Target, a RelE/StbE family addiction module toxin from Cyanophyceae: MSYQIEFSRRAEKNLKRLSRQDQKRISDKIDTLAQEPRPSGVEKLQGRGEDAYRIRVGMYRVLYEIRDRELVILGVAEKVHWLVK

Starting minibinder, 75 residues: QVAPPGETARERRRRYRRETARLLELYQANGIDAPDATASARRVIRALDAGDPSITDDEIERVIDDLFMLVLFPQ

Modelled complex:
């Protein structure tokens, strides 16, 4: 059984600015979510509405929601190191 | 599926409102406490609801980016 993957405008923008290597690594992980949308180790977020999840891909985290047979990628980001001023 | 091309300014502002509200809800439901981010998100929502032209898309996107980062990296 397979989920249909949809990307938000934010997720598309996030991915475009990454290296092609990182884009491929993240996309490959997202493709596995189509077959297993709640893999072992995923973090389910509290909240109302659609079930929201956070999953780690290397230095990146992906935020997504599950809607019946649709999985919507809300965004992708890498933790930014803080510079104390 | 890709978002529809040719999104109008009205559709973009409605999407911004939806994104801001959703991220604020997730942010608060998961115990994150950053009062400045909360105030900024509520200001954006009020401005969008009022049709305030002085708030810019860039300003709204910066607020959404901040909320997004807090939801992804709460610690």
């Amino acid at each position: 059984m397979s989920y249909q993957i949809e990307f938000s405008r934010r997720a598309e923008k996030n991915l475009k600015r990454l290296s092609r290597q990182d884009q491929k690594r993240i996309s490959d992980k997202i493709d596995t979510l189509a077959q297993e949308p709640r893999p072992s180790g995923v973090e389910k977020l509290q909240g109302r509405g659609e079930d929201a999840y956070r999953i780690r891909v290397g230095m990146y985290r992906v935020l997504y929601e599950i809607r019946d047979r649709e999985l919507v990628i809300l965004g992708v980001a890498e933790k930014v190191h803080w510079l104390v001023k | 599926q890709v978002a529809p091309p040719g999104e109008t300014a009205r559709e973009r502002r409605r999407r911004y409102r939806r994104e801001t509200a959703r991220l604020l809800e997730l942010y608060q439901a998961n115990g994150i406490d950053a009062p400045d981010a909360t105030a900024s998100a509520r200001r954006v929502i009020r401005a969008l609801d009022a049709g305030d032209p002085s708030i810019t898309d860039d300003e709204i996107e910066r607020v959404i980016d901040d909320l997004f980062m807090l939801v992804l990296f709460p610690q």

The site spanned the target's helical R9, R10 and K13, a strand surface including R54, R61, L63 and A77, and loops carrying L45 to E50 and K79. The binder met it with helix 1, helix 3 and its tail. All structures and binding outcomes here were computed, not measured.

Each candidate was made from the template, the best design up to that point. Residues below are the binder's unless marked as the target's.

Candidate 1, E19->Q, changed a helix 1 glutamate that grazed target R10. Versus the template, it was predicted to be the weaker binder. Q19 held no contact, and packing on target R9 and a salt bridge to target K13 disappeared. The negative charge probably suited this basic patch.

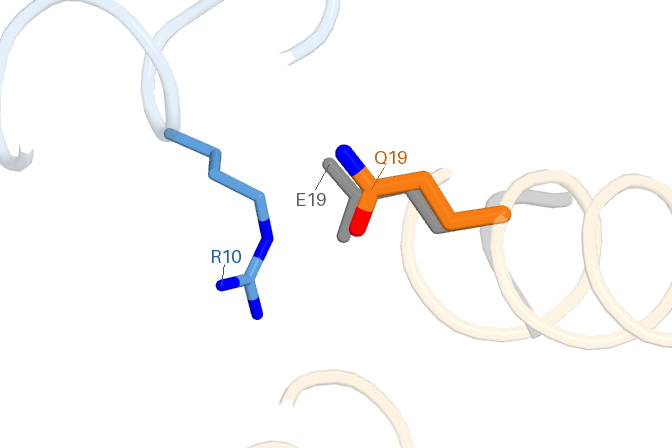
E19->Q beside target R10, with the old side chain gray, the new one orange and target residues blue. Throughout, dashed lines are the polar contacts of just the one model drawn; the text counts only contacts that most of the models share.

Candidate 2, R15->F + E61->A, replaced an arginine lying against the like-charged target R9 and a glutamate paired with target K13. It was modelled as roughly affinity-preserving. Neither new residue kept a contact, so relief of repulsion may have offset the lost salt bridge. The template stayed.

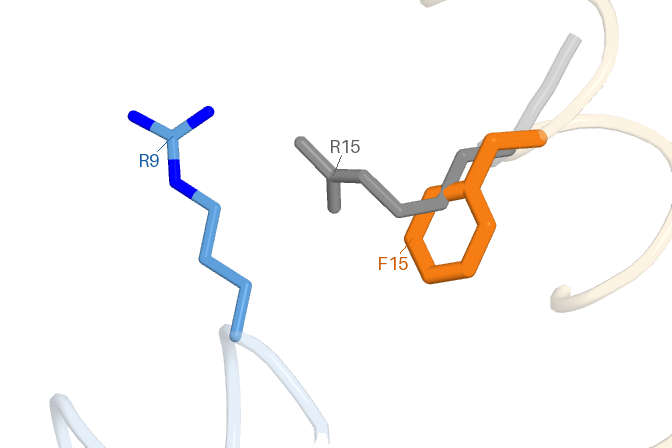
R15->F beside target R9.

Candidate 3, L72->Q, altered a helix 3 leucine nestled among target R54, R61, L63 and A77. This variant was expected to be a far weaker binder. No reliable bound arrangement emerged; a polar amide likely fitted poorly among those nonpolar side chains and arginine stems.

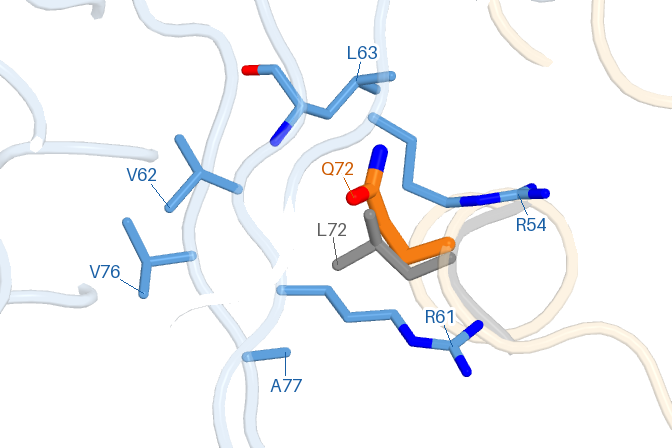
L72->Q overlaid on the template's pose, with target R54, R61, L63 and A77.

Candidate 4 was E25->D + F73->L. E25 lay against target G47 and R48, and F73, in the tail, covered target R61 and A77 to K79. With these edits, predicted engagement was severely impaired. The binder could not be placed with confidence. Losing the broad aromatic ring was a plausible cause, though the pair did not isolate it.

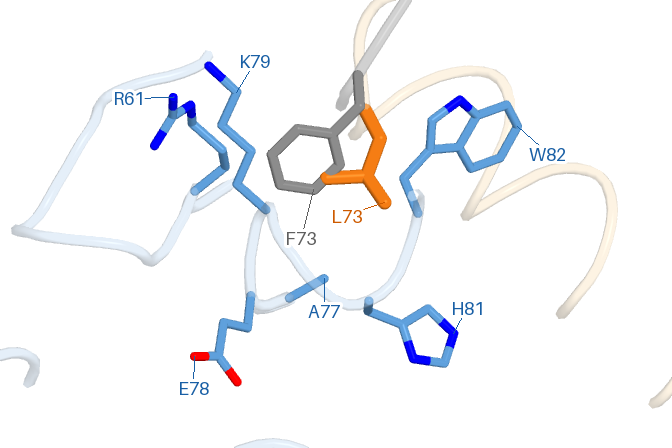
F73->L with target R61, A77, E78 and K79.

Candidate 5, V71->D, changed a helix 3 valine that touched target L63 and hydrogen-bonded through its backbone to target R54. Its computed effect was to reduce binding greatly. No dependable complex resulted, perhaps because burying a carboxylate against leucine is costly.

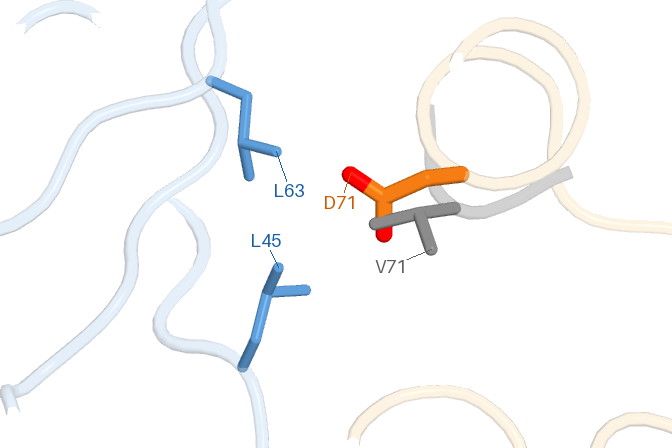
V71->D overlaid on the template's pose, with target L45 and L63.

Candidate 6 was A29->T + F68->V. A29 touched target Q46, while F68 reached from helix 3 to target R10, L63 and G75 to A77. Against the template, it was predicted to be much the weaker binder. Its placement was uncertain. Valine probably could not fill the ring's space, although a branched threonine in helix 1 may also have hurt.

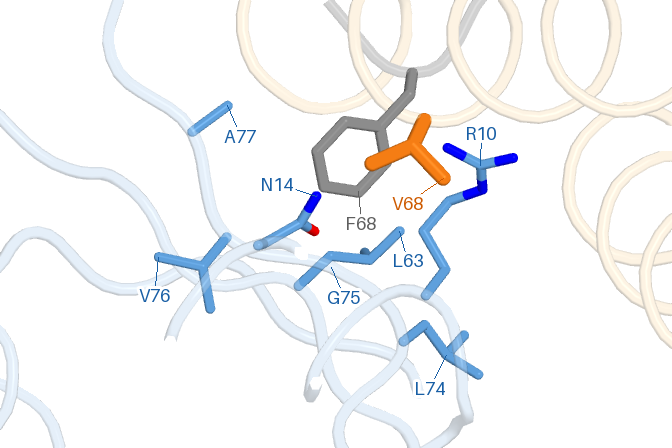
F68->V with target R10, L63 and L74 to A77.

Candidate 7, V71->W, enlarged the valine that rested on target L63. It was modelled as strongly affinity-lowering. No convincing pose was found, suggesting that the position lacked room for an indole.

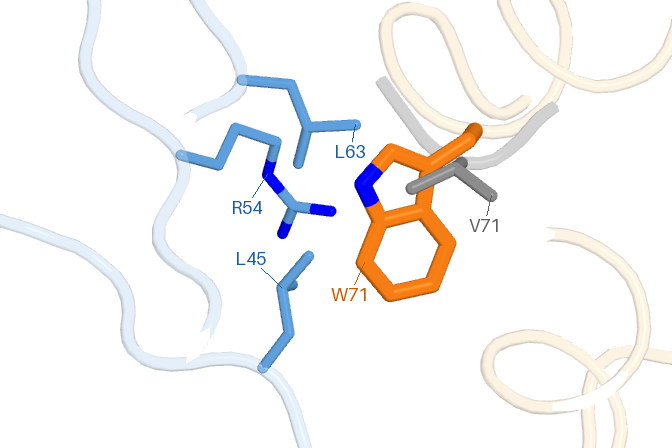
V71->W overlaid on the template's pose, with target L45, R54 and L63.

Candidate 8, A3->M + L26->F, changed a loop alanine that brushed target R9 and a helix 1 leucine against target A52. The variant was expected to be a weaker binder. M3 made no lasting contact. F26 additionally reached target E50, but R22 lost its hydrogen bonds to the backbone of target R48 and E50, and E25 left target G47. The ring may have pushed helix 1 away from that loop.

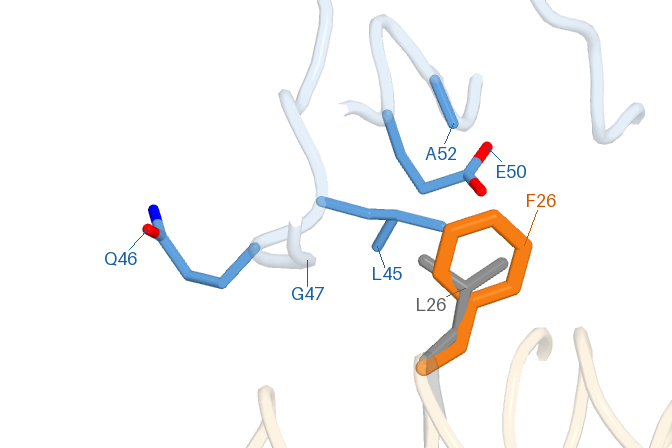
L26->F with target L45 to G47, E50 and A52.

Candidate 9, E7->P + I64->V, removed a helix 1 salt bridge to target R9 and trimmed a helix 3 residue lying on target R10. With these edits, predicted engagement was enhanced, and this became the template. P7 had no stable contact, V64 still met target R10, and E61 gained a salt bridge to that arginine. Proline may have steadied the start of helix 1, but the pair alone could not assign credit.

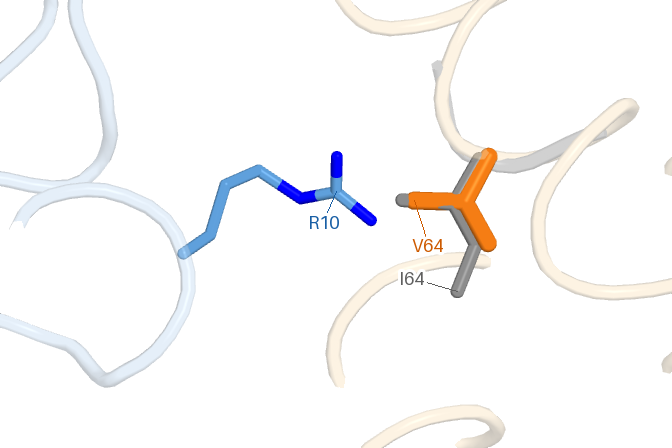
I64->V beside target R10.

Candidate 10 was R15->Q + N30->D. R15 sat against target R9; N30 touched target L45 and Q46 and hydrogen-bonded to the latter's backbone. The computed effect was to reduce binding. Q15 lost contact, D30 only skimmed target Q46 and R54, and E61 lost its bridge to target R10. Aspartate cannot donate a hydrogen bond as the amide can, which may have contributed.

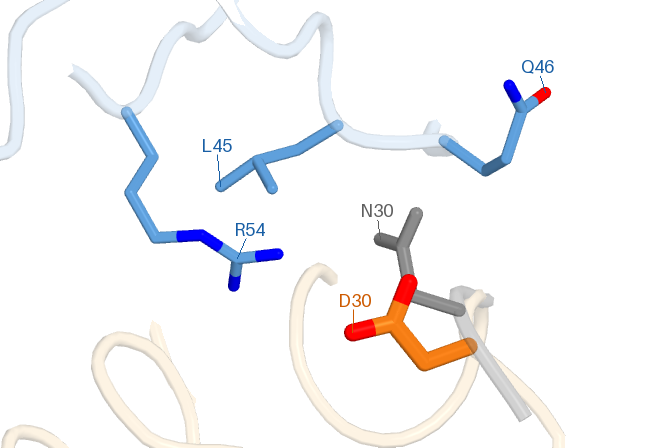
N30->D with target L45, Q46 and R54.

Candidate 11, E25->D, shortened the glutamate against target G47 and R48. Versus the template, it was predicted to be about as good a binder, and it was not kept. D25 left target G47 but still leaned on target R48 and hydrogen-bonded to its backbone. This tolerance pointed to F73->L as the likely problem in candidate 4.

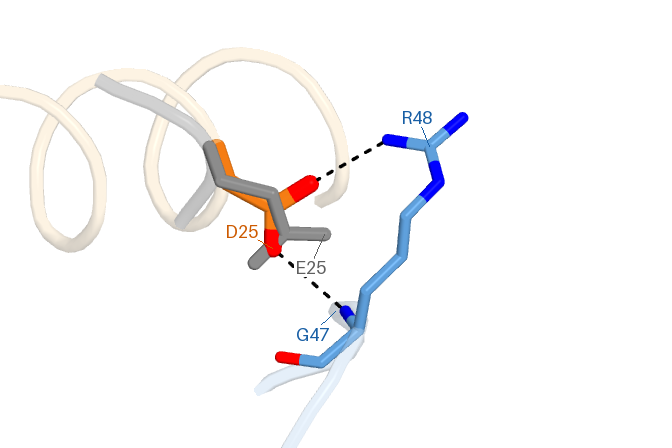
E25->D with target G47 and R48.

Candidate 12, V64->I, restored isoleucine where valine touched target R10. It was modelled as affinity-enhancing and became the template. I64 kept that contact and E19 now also lay against target R10, perhaps because the extra carbon supported the arginine better. Only E7->P now differed from the start, so the proline appeared responsible for the gain in candidate 9.

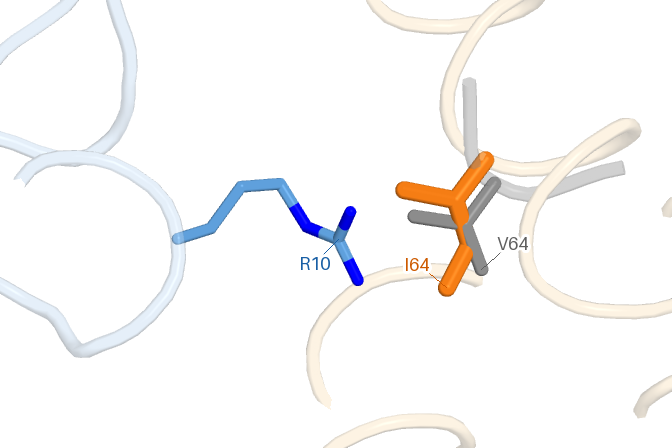
V64->I beside target R10.

Candidate 13, L23->A + I64->Y, shrank a helix 1 leucine at the fringe of target L63 and enlarged the isoleucine on target R10. The variant was expected to be a far weaker binder. A23 had no contact. Y64 still met target R10 and M69 reached target A77, but E19 left target R10 and E25 left target G47. A cavity, a crowding ring or both may have shifted the helices.

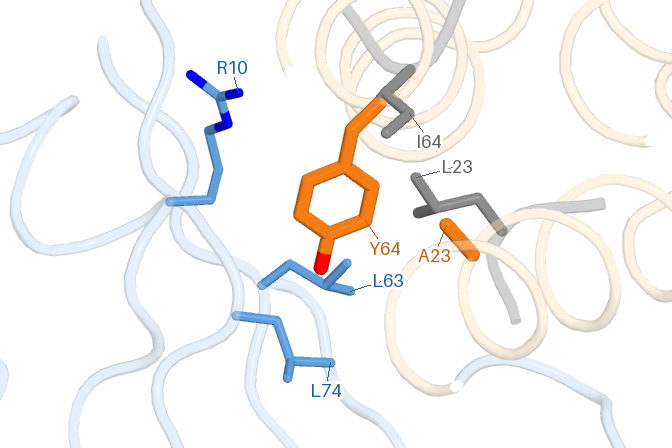
L23->A + I64->Y with target R10, L63 and L74.

Candidate 14 was Y16->N + L72->P. Y16 grazed target R10, while L72 sat on the target's strands and hydrogen-bonded through its backbone to target R61. With both edits, predicted engagement was greatly impaired. No trustworthy pose emerged. Proline likely distorted the end of helix 3 and removed the leucine's packing, though Y16->N was not tested separately.

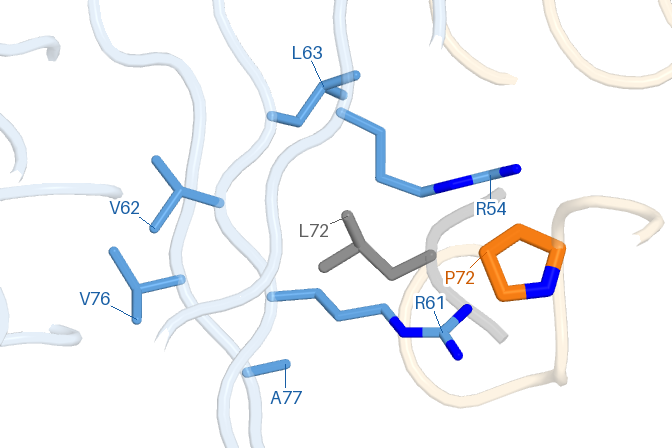
L72->P overlaid on the template's pose, with target R54, R61, L63 and A77.

Candidate 15, E61->M + F73->E, replaced the glutamate bridging target R10 and K13 and the ring over target R61 and A77 to K79. The computed effect was a large reduction in binding. M61 merely brushed target R10, and E73 scarcely reached target R54. The loss of charge pairing and of aromatic packing probably added up.

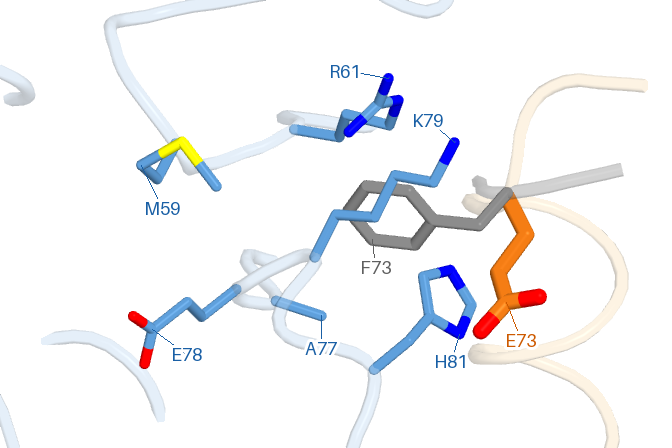
F73->E with target M59, R61 and A77 to K79.

Candidate 16, R15->F + E61->W, changed the arginine beside target R9 and the glutamate paired with target R10 and K13. Versus the template, it was predicted to be a much weaker binder, with no well-defined pose. Since R15->F had been tolerated alongside E61->A, tryptophan's bulk was the likelier cause, although the templates differed.

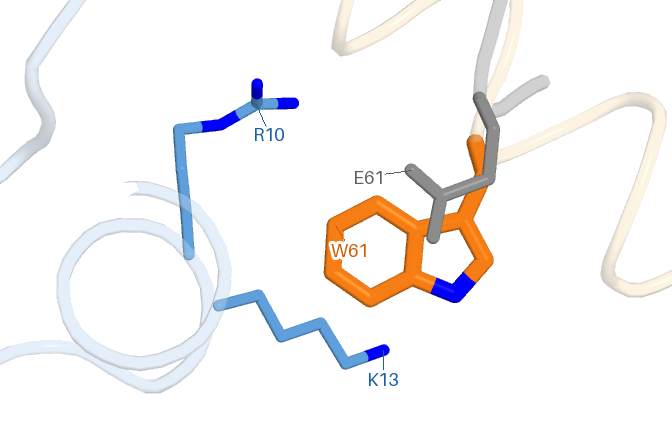
E61->W with target R10 and K13.

Candidate 17, Y27->M + V71->I, changed a helix 1 tyrosine with no persistent target contact and the valine on target L63. It was modelled as affinity-enhancing and became the template. M27 stayed off the target, and I71 kept the same contacts with target L63 and R54. The contacts did not explain the gain; isoleucine may have fitted more snugly, or methionine may have helped the binder's own packing.

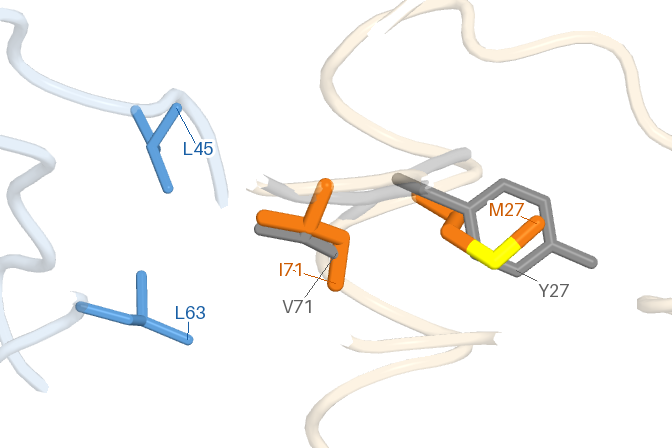
Y27->M + V71->I with target L45 and L63.

Candidate 18, N30->L + D65->E, changed the asparagine on target L45 and Q46 and a helix 3 aspartate paired with target R10. The variant was expected to be a far weaker binder. L30 touched only target L45, E65 lost the salt bridge, and R22 and A29 lost contacts with target R48 and Q46, respectively. Polar anchors on both helices appeared to have loosened.

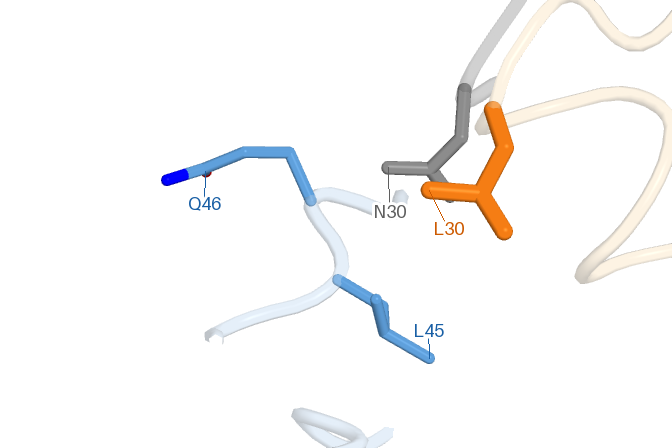
N30->L with target L45 and Q46.

The best design was candidate 17, carrying E7->P + Y27->M + V71->I. It was predicted to bind far better than the start, with a confidently modelled interface.

Final sequence: QVAPPGPTARERRRRYRRETARLLELMQANGIDAPDATASARRVIRALDAGDPSITDDEIERVIDDLFMLILFPQ

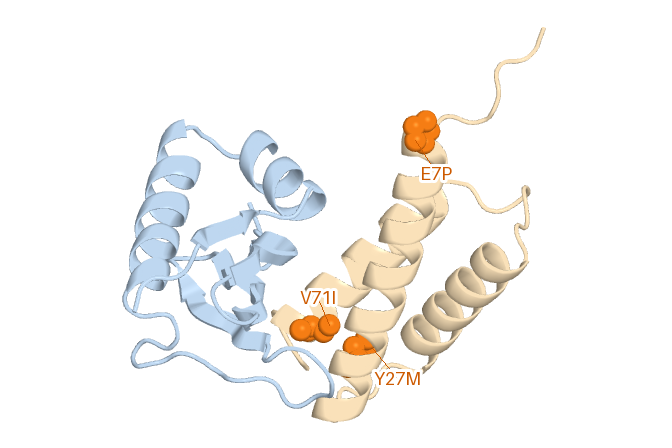
The final complex, with the target pale blue, the binder pale orange and side chains that differ from the start as orange spheres.

The predictions favored a hydrophobic cluster on the target's strands around L63 and A77: phenylalanine at binder positions 68 and 73, leucine at 72 and a medium branched side chain at 71. Around target R10 they favored acidic E19, E61 and D65, with isoleucine at 64. The target's loop from Q46 to E50 was best served by hydrogen bonds to its backbone from R22, N30 and either acidic residue at 25. Proline was favored at 7 without any direct contact, while M27 and I71 were supported only as a pair. The models argued against polar residues or proline in the hydrophobic cluster, smaller residues at 68 or 73, and tryptophan at 71. Paired edits also cautioned against replacing N30 or adding aromatic bulk at 26, 61 or 64.